How does a protein grip a surface that is both greasy and polar? At this site on Xenopus intestinal fatty acid-binding protein, helical hydrophobic side chains lay among lysines, beside loops rich in hydrogen-bonding groups. A binder had to cover the first kind of chemistry without stranding the second.

Our target was this sequence: MAFDGTWKVDRSENYEKFMEVMGVNIVKRKLGAHDNLKVIIQQDGNNFTVKESSTFRNIEIKFTLAQPFEYSLADGTELNGAWFLQDNQLLGTFTRKDNGKVLQTTRQIIGDELVQTYEYEGTESKRIFKRG

The starting binder was a nanobody: QVQLQESGGGLVQAGGSLRLSCAGSGRTPIIYATAWFRQAPGKEREFVSSIYVANGKTVYRDSVKGRFTIARDNAANAVYLQMNSLKPEDTAVYYCAADWDFNDDAYWGQGTQVTVSS

Computed backbone of the complex, before any changes:
């Protein structure tokens, strides 16, 4: 499947500002901006297994397309939402439990890179991954 | 109440060295990561260096790489910033900040003055 594989973060755009708008404290933001995040994605039909490996934690996330699930960001922010697949693009809409505001995110393969976008309260960010 | 205490600041000539220390006083906090920031008069507080407690990974701003070294002393429960080859532009109040387990806010020390004369 197109998203399957091991992906290592290569570069980010506006990610510190995005974390600031999300309410992440400055110590966590600086560590997050310099983290060597690795993501392993395995898709089986509508079921995804995503393993995240970073300086902060190693976790495994399982979700089914269009099925709500709970997810905690590395800074402890609790989310509820779902992923959808449309036009070879993963579209994620998540609501923060603490304030009810919406994080929108996408994953798309562009060339040989995995591009993940984030939008929250008018702030946009990208993290771009290469196969590793 | 949790407080961070910086020490080791002072007046030094360019090319000299100082070692800053950051330690908790009162109740010992659970420190996830520790970072140093600095603020010169009329400027915004800027990141200098950080270290993860669990794995010792370090990060430096580009302008201090090769001159500053951050390290943790687990026996002393303290974090140090060794500052070598100091320049006048390093003059600032240096603050340590730590991530606390029970809330999302960073905890800051009161700061220690570093003055580098030419």
């Amino acid at each position: 499947m197109a998203f399957d594989g091991t992906w290592k973060v290569d570069r980010s755009e506006n990610y510190e500002k995005f974390m600031e708008v999300m309410g992440v404290n400055i110590v966590k933001r600086k560590l997050g901006a310099h983290d060597n995040l690795k993501v392993i994605i395995q898709q089986d039909g509508n079921n995804f297994t995503v393993k995240e490996s970073s300086t902060f934690r190693n976790i495994e996330i399982k979700f089914t397309l269009a099925q709500p699930f709970e997810y905690s960001l590395a800074d402890g922010t609790e989310l509820n939402g779902a992923w959808f697949l449309q036009d070879n693009q993963l579209l994620g809409t998540f609501t923060r439990k603490d304030n009810g505001k919406v994080l929108q995110t996408t994953r798309q393969i562009i060339g040989d890179e995995l591009v993940q976008t984030y939008e929250y309260e008018g702030t946009e960010s990208k993290r771009i991954f290469k196969r590793g | 109440q949790v407080q961070l205490q910086e020490s080791g600041g002072g007046l030094v000539q360019a090319g000299g060295s100082l070692r800053l220390s950051c330690a908790g006083s009162g109740r010992t906090p659970i420190i996830y990561a520790t970072a140093w920031f600095r603020q010169a008069p009329g400027k915004e507080r800027e990141f200098v260096s950080s270290i993860y407690v669990a794995n010792g990974k370090t990060v430096y701003r580009d302008s201090v790489k090769g001159r500053f070294t951050i390290a943790r002393d687990n026996a002393a429960n303290a974090v140090y910033l060794q500052m070598n080859s100091l320049k006048p532009e390093d003059t600032a109040v240096y603050y340590c900040a730590a991530d606390w387990d029970f809330n999302d806010d960073a905890y800051w020390g009161q700061g220690t003055q570093v003055t580098v004369s030419s």

Every structure and binding effect here came from computation, not measurement. Residues are numbered sequentially along each chain, not by an antibody scheme. Each mutant was built on the best design so far, the reference, and compared with it. Changed residues always belong to the binder.

## Mutant 1: CDR3

We begin with D104Y. The starting design had no reliable docked position, so Asp104 had no known partner. As a result of the change, predicted affinity was neither gained nor lost. The tyrosine left the docking just as uncertain and was not kept.

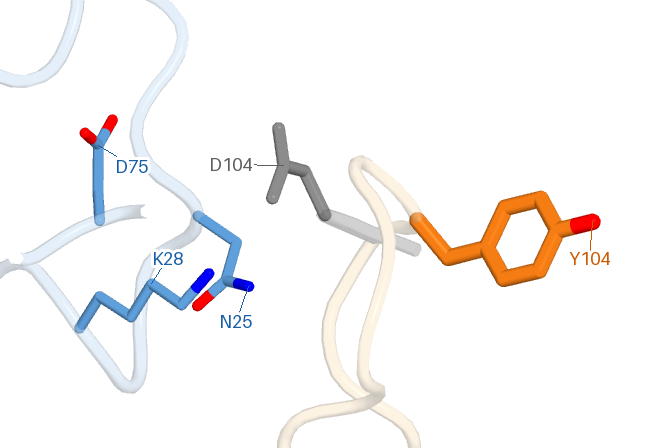
D104Y near target Asn25, Lys28 and Asp75, with the old side chain gray, the new one orange and the target blue. These views use one predicted model apiece and draw its polar contacts as dashes; the text follows the consensus of the predictions, so the two can differ.

## Mutant 2: all three loops

A33M, V59T, D105S and A106Y came together, again at positions without assignable contacts. With them, the complex was expected to be less stable. No dependable pose emerged to explain why, and the start remained the reference.

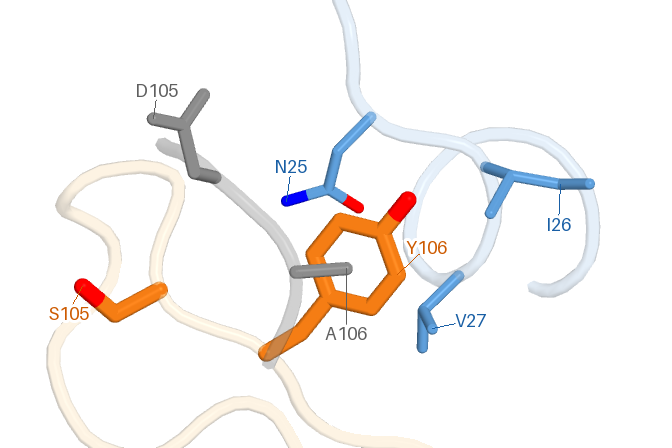
A106Y and D105S near target Asn25, Ile26 and Val27.

## Mutant 3: CDR2

Y52L replaced a tyrosine whose partners were likewise unknown. This mutant was predicted to show stronger binding, and it became the reference. A credible complex appeared, with Leu52 resting against target Leu31 and Phe56. A compact, nonpolar side chain probably suited that hydrophobic pair better than a long phenol.

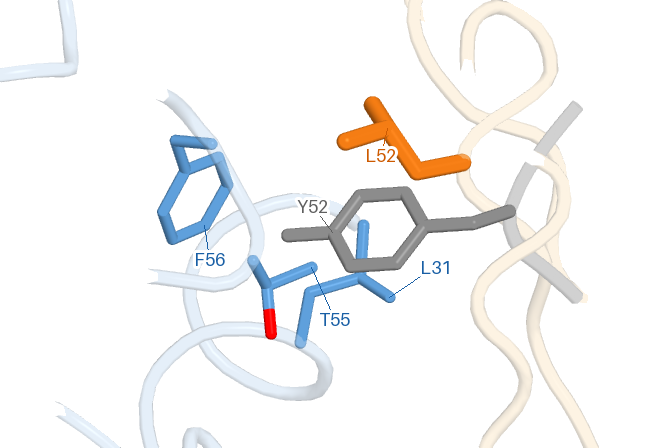
Y52L with target Leu31, Thr55 and Phe56.

## Mutant 4: all three loops

Next came T34Y, V59L, N103A and D105S. Thr34 had grazed target Val27, Val59 had leaned on His34, and Asp105 had brushed Asn25; Asn103 had no lasting partner. In silico, affinity declined, and the set was dropped. The docking became unreliable. Larger side chains at 34 and 59 may have crowded the helical surface, but no change was tested alone.

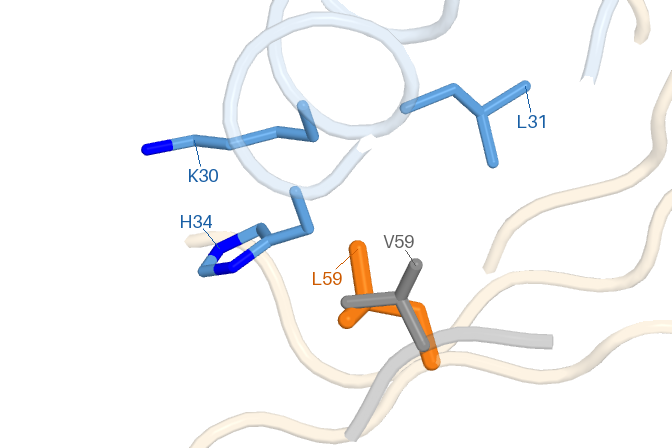
V59L with target Lys30, Leu31 and His34.

## Mutant 5: CDR3

This mutant combined A97L, D99Y, N103R and D105L. Asp99 had hydrogen-bonded to target Asn25 and formed a salt bridge with Lys28. Ala97 and Asp105 had just reached Val27 and Asn25 respectively, while Asn103 was free. Engineered into the reference, the changes greatly loosened predicted binding and were discarded. No trustworthy pose remained. Removing two acids and adding an arginine plausibly made the loop a poor match for Lys28.

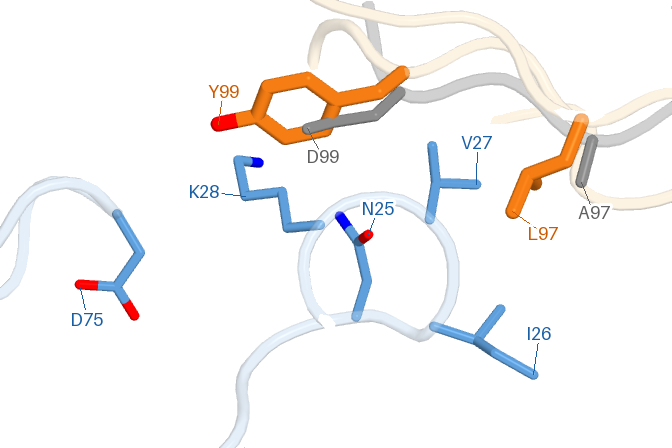
D99Y and A97L, overlaid on the earlier pose, with target Asn25, Val27 and Lys28.

## Mutant 6: CDR2 and CDR3

V59Y and D99Q altered the valine against target His34 and the aspartate engaging Asn25 and Lys28. As a result, much of the predicted affinity was lost, and the reference stood. The complex was no longer well defined. Glutamine can hydrogen-bond but cannot form a salt bridge, which again suggested that the charge mattered, although the bulky Tyr59 could also have been responsible.

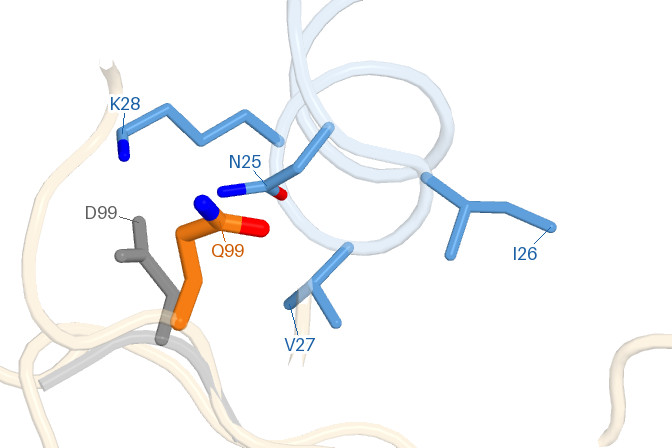
D99Q, overlaid on the earlier pose, with target Asn25 and Lys28.

## Mutant 7: all three loops

Here we had A35S, L52D, F102W and D105T. Ala35 had sat against target Val27, and Leu52 against Leu31 and Phe56. Phe102 had skimmed Lys28 and Asp75, and Asp105 had skimmed Asn25. The modelled complex was less stable, so none was kept. Its geometry was uncertain, but burying a carboxylate between hydrophobic residues is costly, making Asp52 a reasonable suspect.

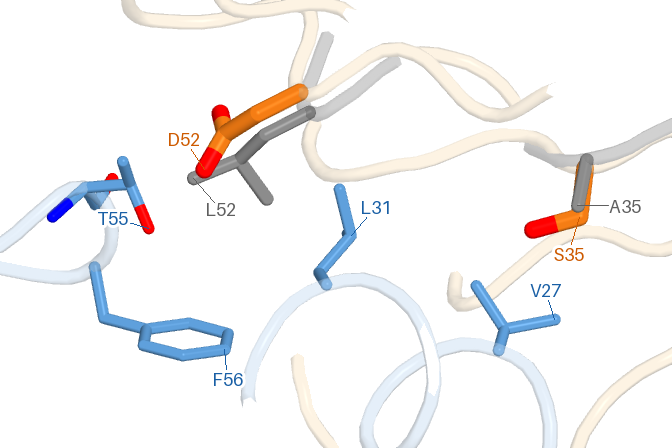
L52D and A35S with target Val27, Leu31 and Phe56.

## Mutant 8: CDR2

N55S shortened an asparagine that had hydrogen-bonded to the backbone of target Thr55. Binding was predicted to be on par with the reference, which stayed. Serine made only glancing contact with Thr55, so that hydrogen bond was apparently worth little.

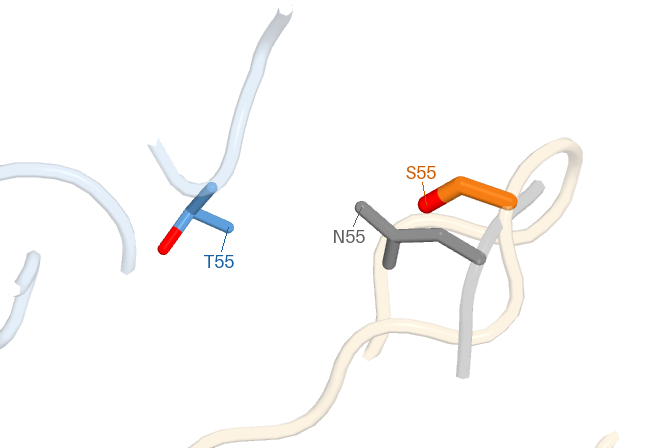
N55S beside target Thr55.

## Mutant 9: CDR3

F102Y added a hydroxyl to a ring that had lightly touched target Lys28 and Asp75. Computed affinity was about level, and the change was not adopted. Tyr102 made a backbone hydrogen bond to Lys28, while binder Asp99 stopped packing against Asn25. The gain and loss may have cancelled.

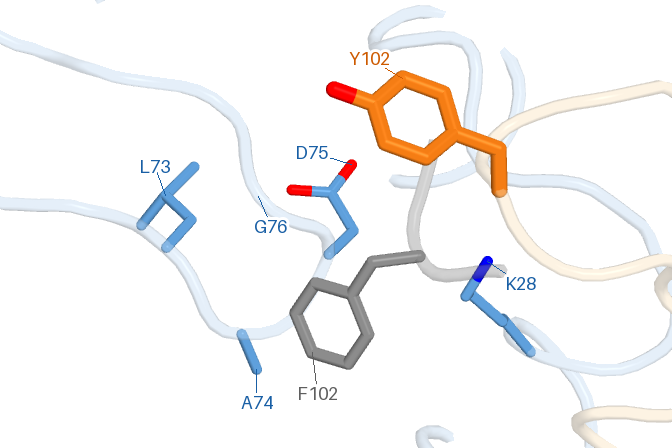
F102Y with target Lys28, Asp75 and Gly76.

## Mutant 10: CDR1 and CDR2

Y32N, A33G, A54R and N55Y arrived together. Tyr32 and Ala54 had lacked steady partners, Ala33 had grazed target Val27 and Leu31, and Asn55 had bonded to the Thr55 backbone. Built into the reference, they tightened predicted binding, and all four were carried forward.

The pose shifted. Tyr55 lay against target Asn36 and Thr55, Arg54 brushed Ser54, Thr55 and Asn58, Asn32 just reached Thr55, and Gly33 stayed near Leu31. Binder Phe37 gained Val27, and Lys57 traded packing on Thr55 for a hydrogen bond to the His34 backbone. Leu52 exchanged Phe56 for Asp35, and Ser50 left Leu31. Longer side chains at 54 and 55 probably reached the polar loops better, though the credit belonged to the group.

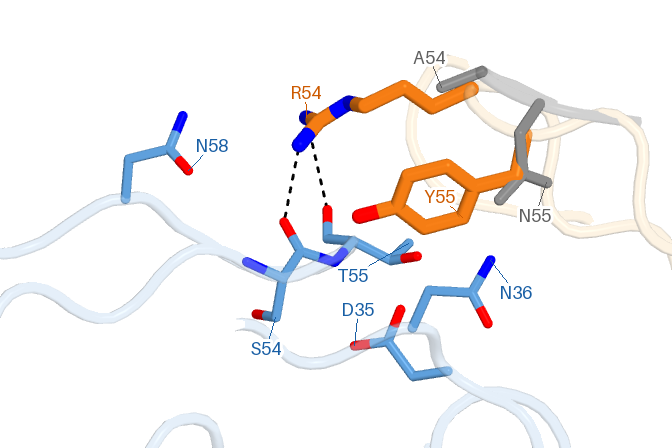
N55Y and A54R, with the old binder overlaid on the new pose, near target Asn36, Ser54, Thr55 and Asn58.

## Mutant 11: CDR2 and CDR3

We then come to R54S, V59L, D99Y and D105A. Arg54 had skirted the target's Thr55 loop, Val59 had met His34, Asp99 had paired with Lys28, and Asp105 had brushed Asn25. As a result of these changes, predicted affinity fell sharply, and they were dropped. No reliable pose survived. Every mutant lacking Asp99 had fared very badly, consistent with an important salt bridge, though each carried other changes.

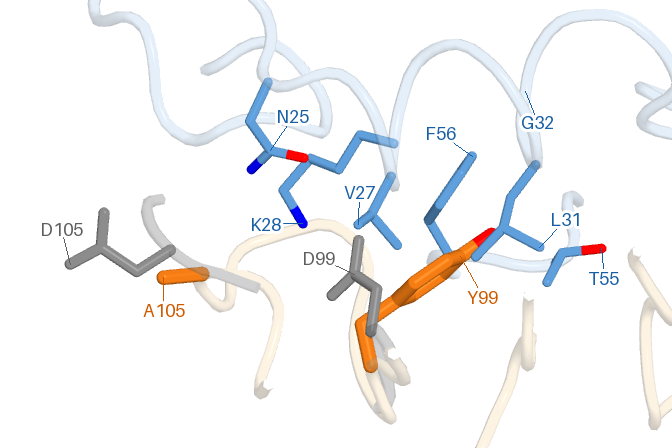
D99Y and D105A, overlaid on the earlier pose, with target Asn25, Val27 and Lys28.

## Mutant 12: all three loops

This set was G33Y, I51F, Y55A and F102T. Gly33 and Ile51 had been at the edge of target Leu31, Tyr55 had covered Asn36 and Thr55, and Phe102 had rested on Arg57. The complex was expected to be far less stable, and the reference held. Docking was again uncertain. Two contacting rings had gone, and a new one at 33 may have found no room.

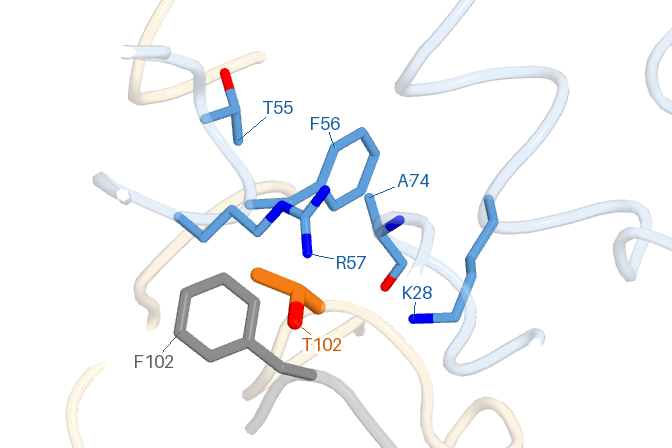
F102T, overlaid on the earlier pose, with target Lys28, Phe56 and Arg57.

## Mutant 13: CDR1 and CDR2

I30R and I51W replaced one isoleucine with no steady target contact and another that only grazed target Leu31. This mutant was predicted to bind much more strongly, and it became the reference.

Yet Arg30 found no partner, and Trp51 still only grazed Leu31. The differences lay elsewhere: binder Asn32 settled against Phe56, Arg54 hydrogen-bonded to the Phe56 backbone, and Tyr55 bonded to Asp35. Packing was lost between Leu52 and Asp35, Lys57 and His34, and Phe102 and Arg57. The pair perhaps acted indirectly by shaping the binder's loops; their own contacts did not explain the gain.

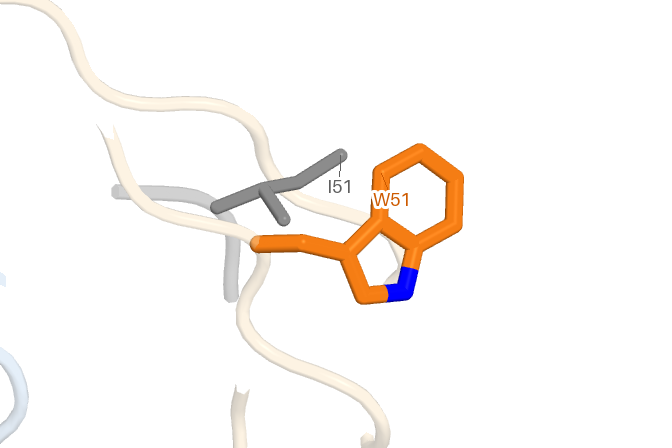
I51W, with no target residue close enough to be drawn.

## Mutant 14: CDR3

D101G and D104S removed two acids. Asp101 had no regular partner, and Asp104 had brushed target Asn25. In silico, affinity was on par with the reference, which was retained. Gly101 just reached Lys28, Ser104 still brushed Asn25, and binder Asn32 added packing against Thr55. These peripheral charges seemed dispensable.

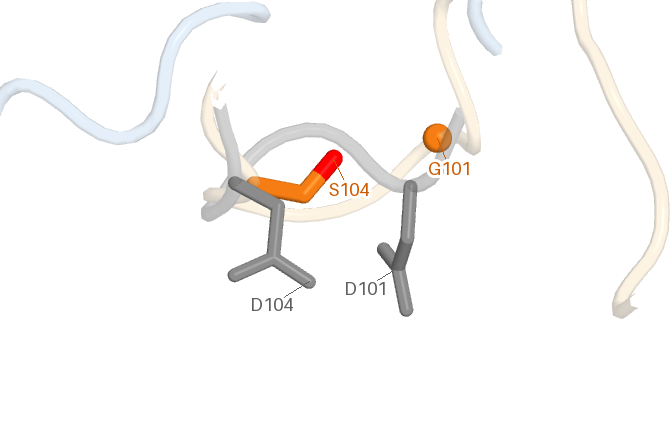
D104S and D101G, with no target residue close enough to be drawn.

## Mutant 15: CDR2 and CDR3

Now consider R54D, Y55T, F102W and A106F. Arg54 had bonded to the backbone of target Thr55 and Phe56, and Tyr55 to Asp35 and the backbone of Asn36 and Thr55. Phe102 had skimmed Lys28, and Ala106 had sat against Val27. Introducing them loosened predicted binding severely, and they were set aside. No convincing pose remained. The shorter residues at 54 and 55 probably could not sustain that network, and Phe106 may have crowded Val27.

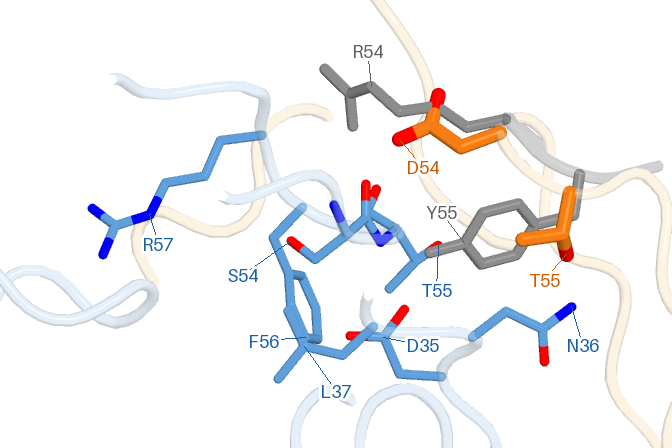
Y55T and R54D, overlaid on the earlier pose, with target Asp35, Asn36, Thr55 and Phe56.

## Mutant 16: all three loops

N32S, L52N, Y55G and F102Y followed. Asn32 had packed against target Phe56 and Leu52 against Leu31; Tyr55 had bridged the Asp35 and Thr55 loops, and Phe102 had grazed Lys28. With these changes, a great deal of predicted affinity was lost, and none was kept.

Gly55 and Tyr102 held nothing steadily, Ser32 brushed Leu31, and Asn52 met Leu31 and Thr55. Binder Phe37 left Val27, while Arg54 and Lys57 lost hydrogen bonds to Phe56 and Asn36. New CDR3 contacts with Asn25, Val27 and Lys28 evidently did not compensate. Losing the tyrosine's bridge was a likely contributor.

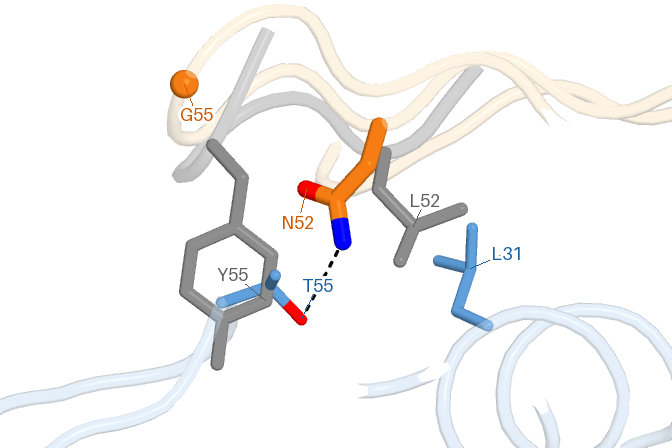
Y55G and L52N, with the old binder overlaid on the new pose, near target Leu31 and Thr55.

## Mutant 17: CDR2 and CDR3

K57R and N103D changed a lysine that had hydrogen-bonded to target Asn36 and the His34 backbone, and an asparagine at the fringe of Asp75 and Gly76. The modelled complex was much less stable, and the pair was not adopted.

Arg57 kept both bonds, and Asp103 now brushed Lys28. Binder Arg54 swapped its backbone bond from Phe56 to Ser54, and Tyr55 lost packing against Asp35. Repulsion between Asp103 and target Asp75 was possible, but these modest shifts did not clearly explain so large a drop.

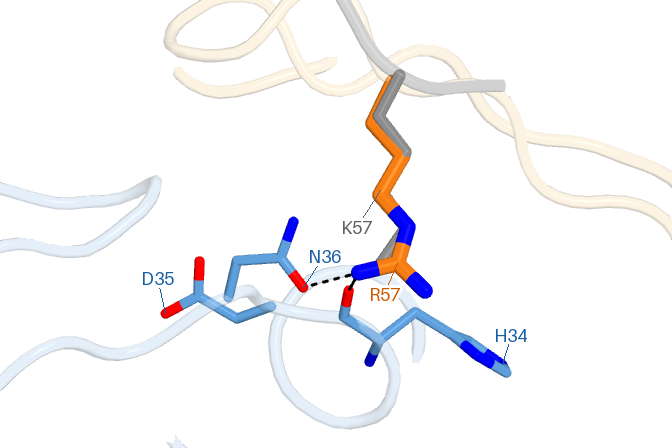
K57R with target His34, Asp35 and Asn36.

## What the target asked for

The best design was mutant 13, carrying I30R, Y32N, A33G, I51W, Y52L, A54R and N55Y. It had a well-defined modelled interface and far better predicted binding than the start.

Its sequence was: QVQLQESGGGLVQAGGSLRLSCAGSGRTPRINGTAWFRQAPGKEREFVSSWLVRYGKTVYRDSVKGRFTIARDNAANAVYLQMNSLKPEDTAVYYCAADWDFNDDAYWGQGTQVTVSS

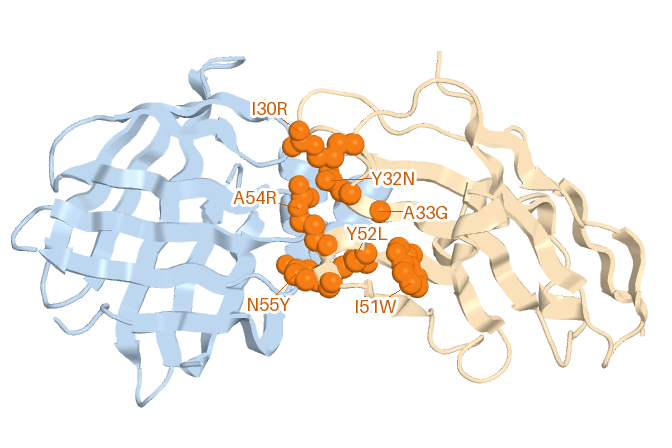
The whole final complex, with the target pale blue, the binder pale orange and side chains that differ from the start as orange spheres.

The predictions favored nonpolar cover for the target's helical face. Binder Phe37 and Trp108 met Ile26 and Val27, Phe37 and Phe47 met Lys30, and small alanines at 97 and 106 fitted against Val27. Val59 lay on His34, and Leu52, the only gain traced to a single change, lay on Leu31. Beside this patch, they favored an acid at 99 to pair with Lys28.

For the target's loops, they favored long hydrogen-bonding side chains: Arg54 to the Thr55 and Phe56 backbone, Tyr55 across Asp35, Asn36 and Thr55, and Lys57 to His34 and Asn36. Asn32 packed against Phe56, with Arg30 and Trp51 apparently helping indirectly, singly or together.

They disfavored mutants that neutralized Asp99, shortened Arg54 or Tyr55, made position 52 polar, replaced Val59 or Asp105, or added bulk against the helices, as well as the K57R and N103D pair. Those warnings all came from combined changes, so they marked likely hazards rather than proven individual causes.